# Shaping a nanobody against a Paenibacillus flagellar protein

The surface this nanobody covers, on a flagellar protein from an unclassified Paenibacillus, combines cysteine-rich loops, short strands and helices. It presents prolines and other nonpolar residues, interspersed with charged side chains and exposed backbone.

Target sequence: MSMLKVANCPKCGKVFQKNMRNLCQPCQQACDNQYEQCHAYLLRHRTASTEEVSEAVNVPAAVIHGLIKENKLPVSYFAGLTFPCESCGSPIRQHKLCACCKSRLDSDIRELKEREAKDRERGSGFHVREGTRR

Starting nanobody: QVQLVESGGGLVQAGDSLRLSCAASGRPLYFWEMGWFRQAPGKERERVASIDTYTGRTDYADSVKGRFTISRDNAKRTLYLQMNTLKPEDTAVYYCAAARGYPYDYWGQGTQVTVSS

Co-folded model of the target and the binder:
């Protein structure tokens, strides 16, 4: 009977029966309470920054970042909210990377492709006999 | 793929101190929260300490308050756990964990800490 599957809660470490949210019930309730507190504050302080909400509601900024990522606190409705760039942590309002990190990633990919092209040119400088054609 | 690697574990005597380190390898990845967990034989895994990387706010399990200190170095992408006044009850495998969401998404392999009386 698979309904008896248990796991360690990834937030608090306690053993719990697996569920769709992958959190023990106390951690689910804490998360829902934190959402309600942040949302209520933002309804009264629509331009509050992520830092301001974190301080006023007494919740970690990571909670607010998660709520933004899940679209429970949409940045389109709350102009002061930001979340961190996945690479460097700079505040952004859309996408996964800030412009700087996006540009660096694009440059790194371009360099890798050029290096791979040069390796193929060096390899292709040695003839393969006709009978080994693929 | 990002990997977390713990180090600094070992065998010590009661009253001793140890400092655990956790290094992130792979592509640069900004974690929103980091923490330390531990699991003793036959016991549930428990959260020991956590730090919000944006605010620096820390939180500790009652059993380690005042004895353990979590910290991190952004430049080195390293998380630390300073463990002072160690007790035999602190004997466990210690795991580094990190999150870009809720709950923790990244886990280390663990490092053994053994405290003898």

Every structure and every shift in binding described here comes from computation, not measurement. Residues are numbered sequentially along each chain, without an antibody numbering scheme. Each variant is built on, and compared with, the best design so far, called the template.

## Pro103→Arg

Judged against the template, the Pro103→Arg variant's predicted hold on the target is far firmer. In CDR3, arginine keeps proline's contacts with target Pro10 and Leu23 and adds a hydrogen bond to the backbone of target Arg21, despite their like charges. Binder Tyr102 also gains contacts with target Cys27 and Val63. These gains apparently outweigh losses at binder Arg47 and Arg57, and Arg103 is carried forward.

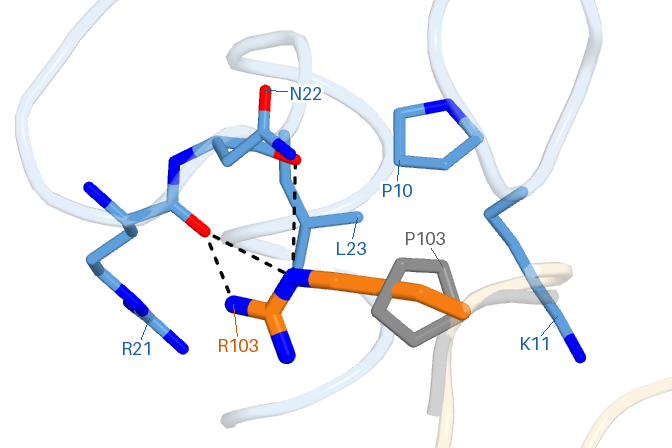
Pro103→Arg beside target Pro10, Arg21 and Leu23, with the old side chain gray, the new one orange and target residues blue. In every panel, a dashed line is a polar contact in that particular model; the description keeps to bonds found in a majority of the models.

## Tyr30→Glu

The computed effect of Tyr30→Glu on binding is strongly detrimental. This CDR1 position keeps its backbone hydrogen bond to target Glu86 and its contact with Gly89, but no longer covers target Pro84 and Cys88. A carboxylate is probably a poor substitute for a ring here, and Tyr30 stays.

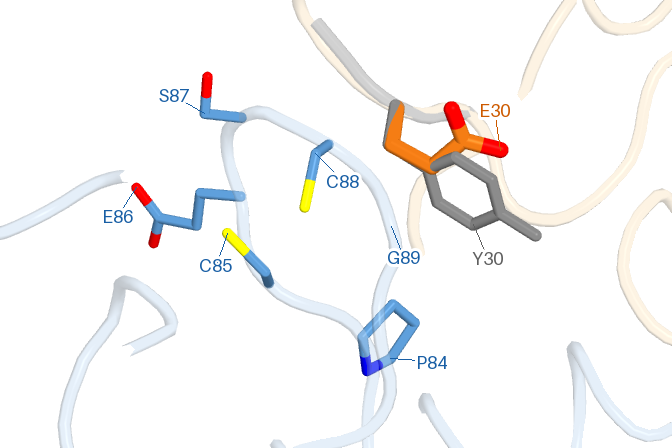
Tyr30→Glu along target Pro84 to Gly89.

## Tyr102→Gln

The Tyr102→Gln variant's affinity is estimated to be lower than the template's. The CDR3 tyrosine lies against target Lys11, Leu23, Cys31 and Val63 and hydrogen-bonds to the Cys27 backbone. Glutamine retains only Cys31, and a new hydrogen bond to target Glu70 seems insufficient compensation.

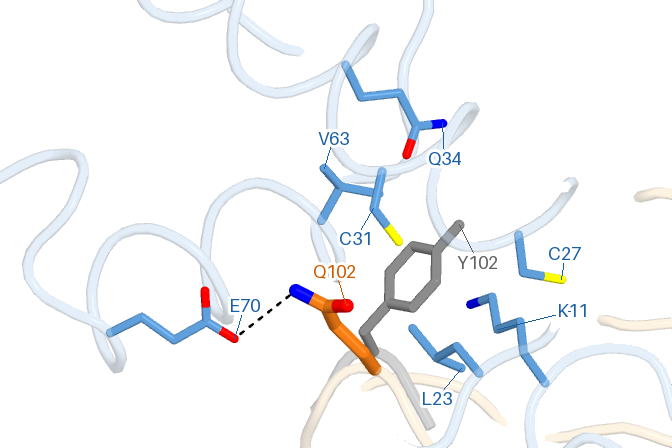
Tyr102→Gln among target Leu23, Cys27, Cys31 and Glu70.

## Tyr102→Trp

With Tyr102→Trp, the modelled hold is much looser than the template's. Tryptophan keeps target Lys11, Cys31 and Val63 and reaches Gln34, but gives up Leu23 and the Cys27 hydrogen bond. Binder Glu44 and Arg45 also lose contacts. Aromatic character alone does not appear to satisfy this site.

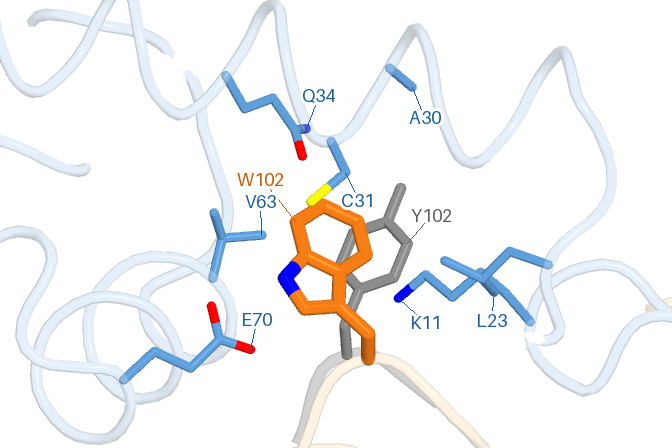
Tyr102→Trp among target Lys11, Cys31, Gln34 and Val63.

## Glu33→Pro

The predicted effect of Glu33→Pro is severely detrimental. The CDR1 glutamate forms a salt bridge with target Lys11. Proline removes the charge and may distort the backbone, but the variant cannot be placed reliably on the target, so the cause remains uncertain.

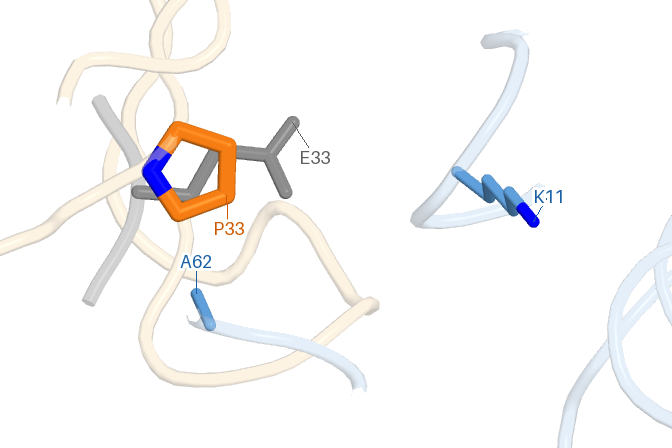
Glu33→Pro near target Lys11 and Ala62.

## Asp52→Thr

Estimated affinity for the Asp52→Thr variant falls far below the template's. In CDR2, aspartate touches target Pro60 and Ala61 and hydrogen-bonds to the backbone of Ala61 and Ala62. These begin a helix, where free amide groups generally welcome a carboxylate. Threonine presumably cannot match this, though no dependable pose is available to confirm it.

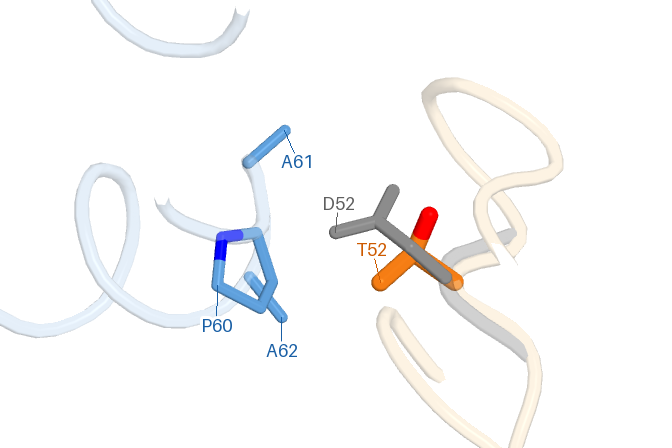
Asp52→Thr laid onto the template's pose, beside target Pro60, Ala61 and Ala62.

## Tyr102→His + Tyr104→Phe

The Tyr102→His + Tyr104→Phe variant is predicted to hold the target far more loosely. Histidine keeps target Cys31 but trades tyrosine's other partners for Gly66 and Glu70. Phe104, also in CDR3, preserves the backbone hydrogen bond to target Pro10 and the packing against Pro10 and Lys11. Suspicion falls on histidine, although neither change is tested alone.

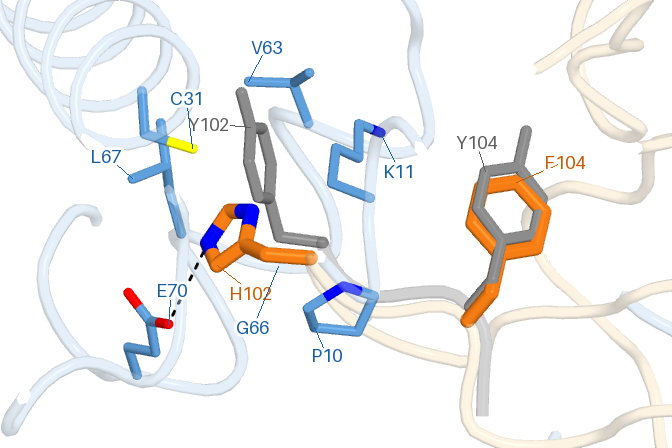
Tyr102→His + Tyr104→Phe with target Pro10, Lys11, Cys31, Gly66 and Glu70.

## Tyr104→Trp

Tyr104→Trp has a strongly unfavorable effect on computed binding. Tryptophan adds a hydrogen bond to the backbone of target Lys11 but stops packing against Pro10. Binder Glu33 loses its salt bridge, and binder Phe37 loses target Lys11 and Gly13, suggesting that the larger ring disturbs its neighbors.

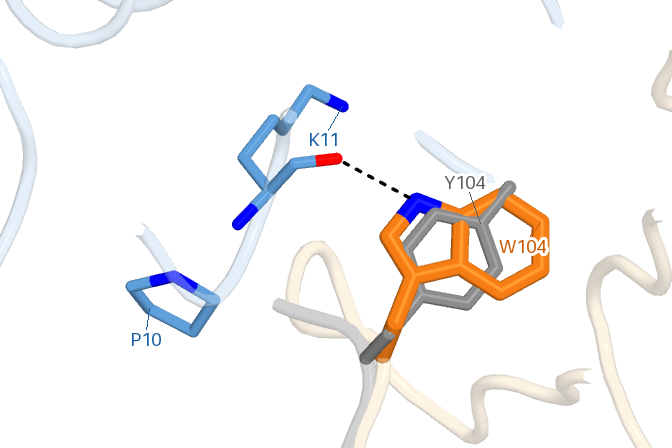
Tyr104→Trp beside target Pro10 and Lys11.

## Tyr54→Trp

The Tyr54→Trp variant's affinity is estimated to be higher than the template's. This CDR2 position still hydrogen-bonds to target Glu51 and rests against Glu51, Ala61 and His65, and now also reaches Phe83, Pro84 and Pro91. The indole probably helps by covering more nonpolar surface while still offering a hydrogen bond donor. Trp54 joins Arg103 in the template.

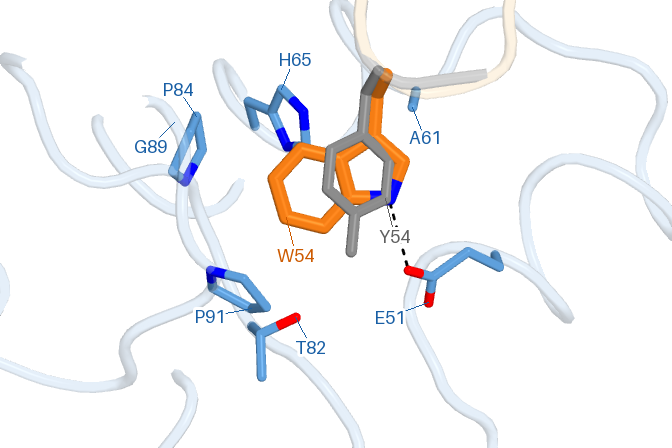
Tyr54→Trp among target Glu51, Ala61, His65, Pro84 and Pro91.

## Tyr104→Thr

Against the updated template, Tyr104→Thr gives a looser predicted hold. Threonine keeps the backbone hydrogen bond to target Pro10 and adds another, but loses the ring's packing against Pro10 and Lys11. The extra bond apparently does not repay that loss.

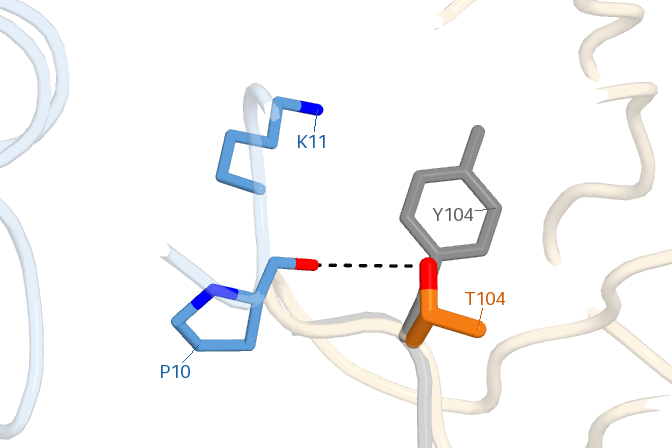
Tyr104→Thr beside target Pro10 and Lys11.

## Arg100→Trp

The modelled effect of Arg100→Trp is detrimental. Both side chains touch target Glu86 from CDR3, but only arginine makes a salt bridge, so charge pairing is the likely contribution of this position.

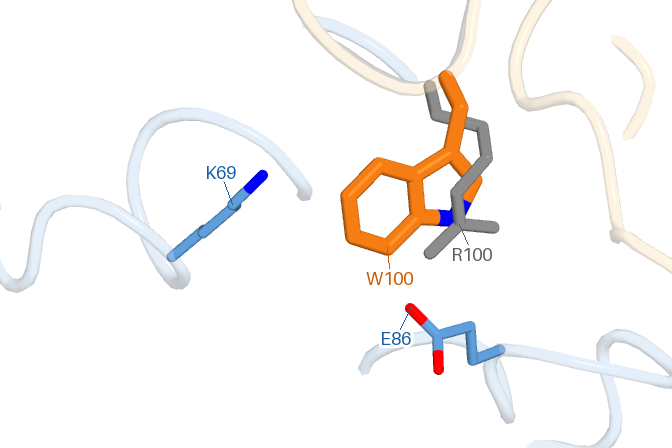
Arg100→Trp near target Lys69 and Glu86.

## Tyr30→Gly

The Tyr30→Gly variant's expected affinity is far lower than the template's. The backbone hydrogen bond to target Glu86 survives, but contacts with Pro84, Cys88 and Gly89 vanish. Binder Arg100 also loses its salt bridge, and binder Asp52 its contact with target Pro60. As with glutamate, the missing ring seems to be the problem.

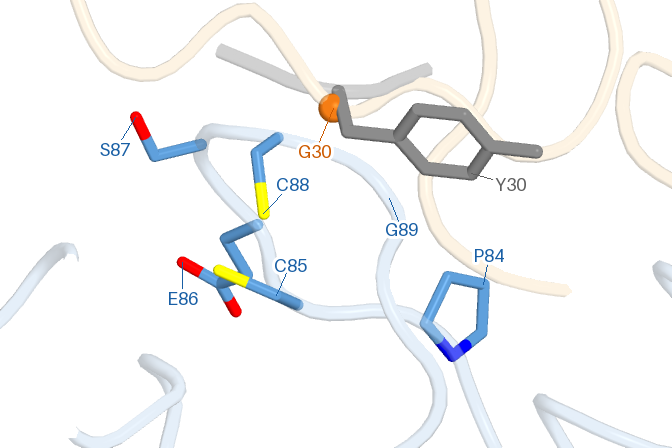
Tyr30→Gly along target Pro84 to Gly89.

## Asp52→Leu

Asp52→Leu leaves the computed hold much looser. Leucine's side chain cannot accept hydrogen bonds from target Ala61 and Ala62. That fits a need for aspartate, although this variant also yields no trustworthy bound structure.

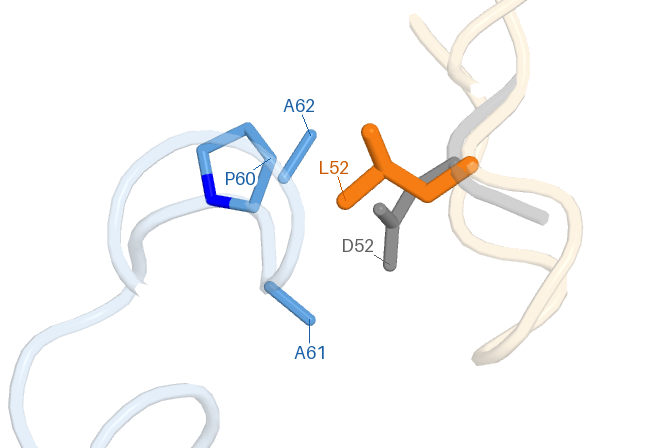
Asp52→Leu laid onto the template's pose, beside target Pro60, Ala61 and Ala62.

## Tyr104→Leu

The effect of Tyr104→Leu is predicted to be very unfavorable. Leucine maintains the contacts with target Pro10 but not Lys11, and framework residues Phe37 and Glu44 of the binder lose contacts too. Those wider losses may explain why it costs more than threonine.

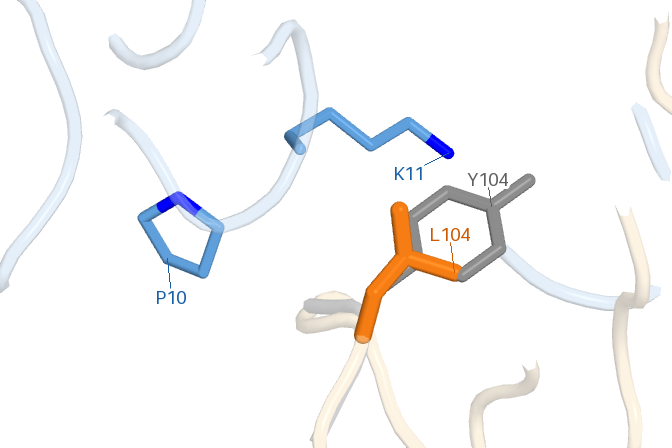
Tyr104→Leu beside target Pro10 and Lys11.

## Tyr102→Asp + Tyr104→Lys

With Tyr102→Asp + Tyr104→Lys, estimated affinity is far below the template's. Both tyrosines touch target Lys11, whereas neither charged replacement makes any lasting target contact. Binder Glu33 and Phe37 also let go of that lysine. The cost cannot be divided between the two changes.

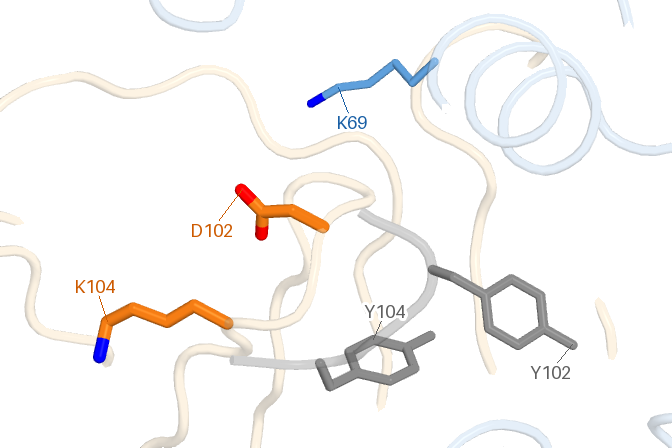
Tyr102→Asp + Tyr104→Lys with target Lys69, the old binder laid onto the new pose.

## Asp52→His + Tyr102→Glu

The Asp52→His + Tyr102→Glu variant's modelled hold is far looser than the template's. It removes both the aspartate that bonds to target Ala61 and Ala62 and the ring that meets Leu23 and Val63. Either loss could matter, and with no reliable placement the new contacts are unknown.

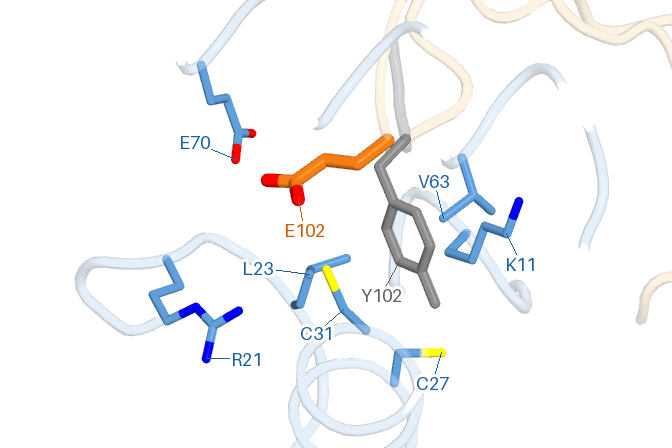
Tyr102→Glu, with the variant laid onto the template's pose, among target Lys11, Leu23, Cys27, Cys31 and Val63.

## Trp32→Tyr + Ala99→Gly

The predicted effect of Trp32→Tyr + Ala99→Gly is favorable. In CDR1, tyrosine keeps target Ala62, His65, Gly66 and Pro84 but loses Lys69, while position 99 in CDR3 has no persistent target contact before or after. Binder Leu29, Tyr102 and Trp107 gain contacts with target Glu86, Lys11 and Pro10, respectively, and binder Trp54 loses target Phe83. The changed residues' own contacts do not explain the gain, which may reflect a resettling of the loops. Neither change can be credited alone, and both are kept.

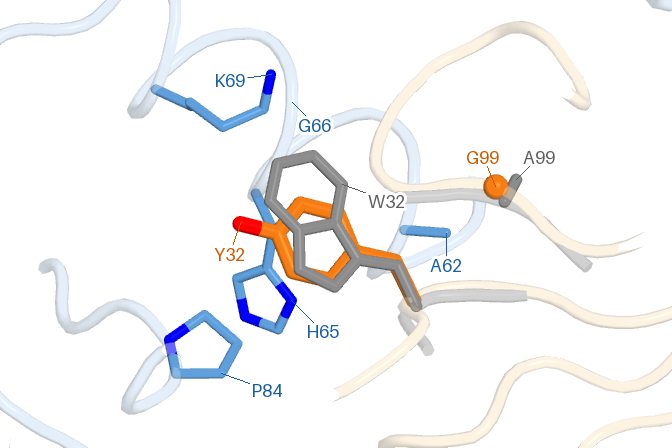
Trp32→Tyr + Ala99→Gly with target Ala62, His65, Gly66, Lys69 and Pro84.

## The resulting design

The best design carries Trp32→Tyr + Tyr54→Trp + Ala99→Gly + Pro103→Arg. It is predicted to bind far better than the starting nanobody, and its interface is modelled with confidence.

Final sequence: QVQLVESGGGLVQAGDSLRLSCAASGRPLYFYEMGWFRQAPGKERERVASIDTWTGRTDYADSVKGRFTISRDNAKRTLYLQMNTLKPEDTAVYYCAAGRGYRYDYWGQGTQVTVSS

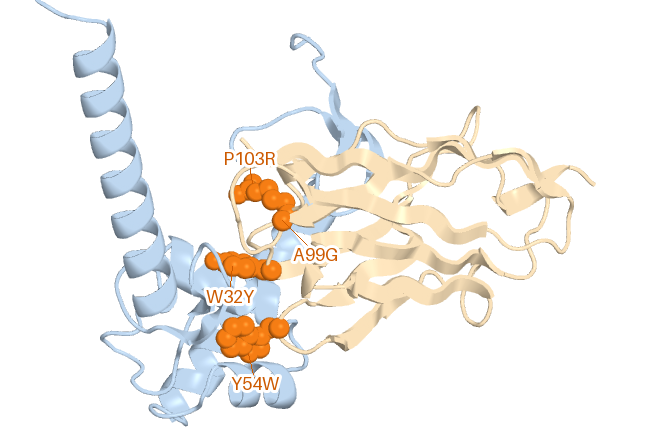
The whole complex, with the target pale blue, the binder pale orange and side chains that differ from the start as orange spheres.

## What this target wants

Around target Pro10, Lys11 and Leu23, the predictions favor tyrosines at binder positions 102 and 104, with Glu33 pairing with the lysine and Arg103 reaching the backbone of target Arg21. Where target Ala61 and Ala62 begin a helix, they favor the short carboxylate of binder Asp52.

Around target His65 and Pro84, the preference is for rings: binder Tyr30, Trp54 and Tyr32, the last tested only together with Gly99. Target Glu86 is better served by a positive charge at binder position 100.

The predictions argue against replacing the tyrosines at binder positions 30, 102 and 104 with small, aliphatic or charged residues, and against giving up the charged side chains at 33, 52 and 100. Extra bulk is favored where it preserves existing contacts and adds more, as tryptophan does at 54, and is best avoided where it costs established ones, as at 102 and 104.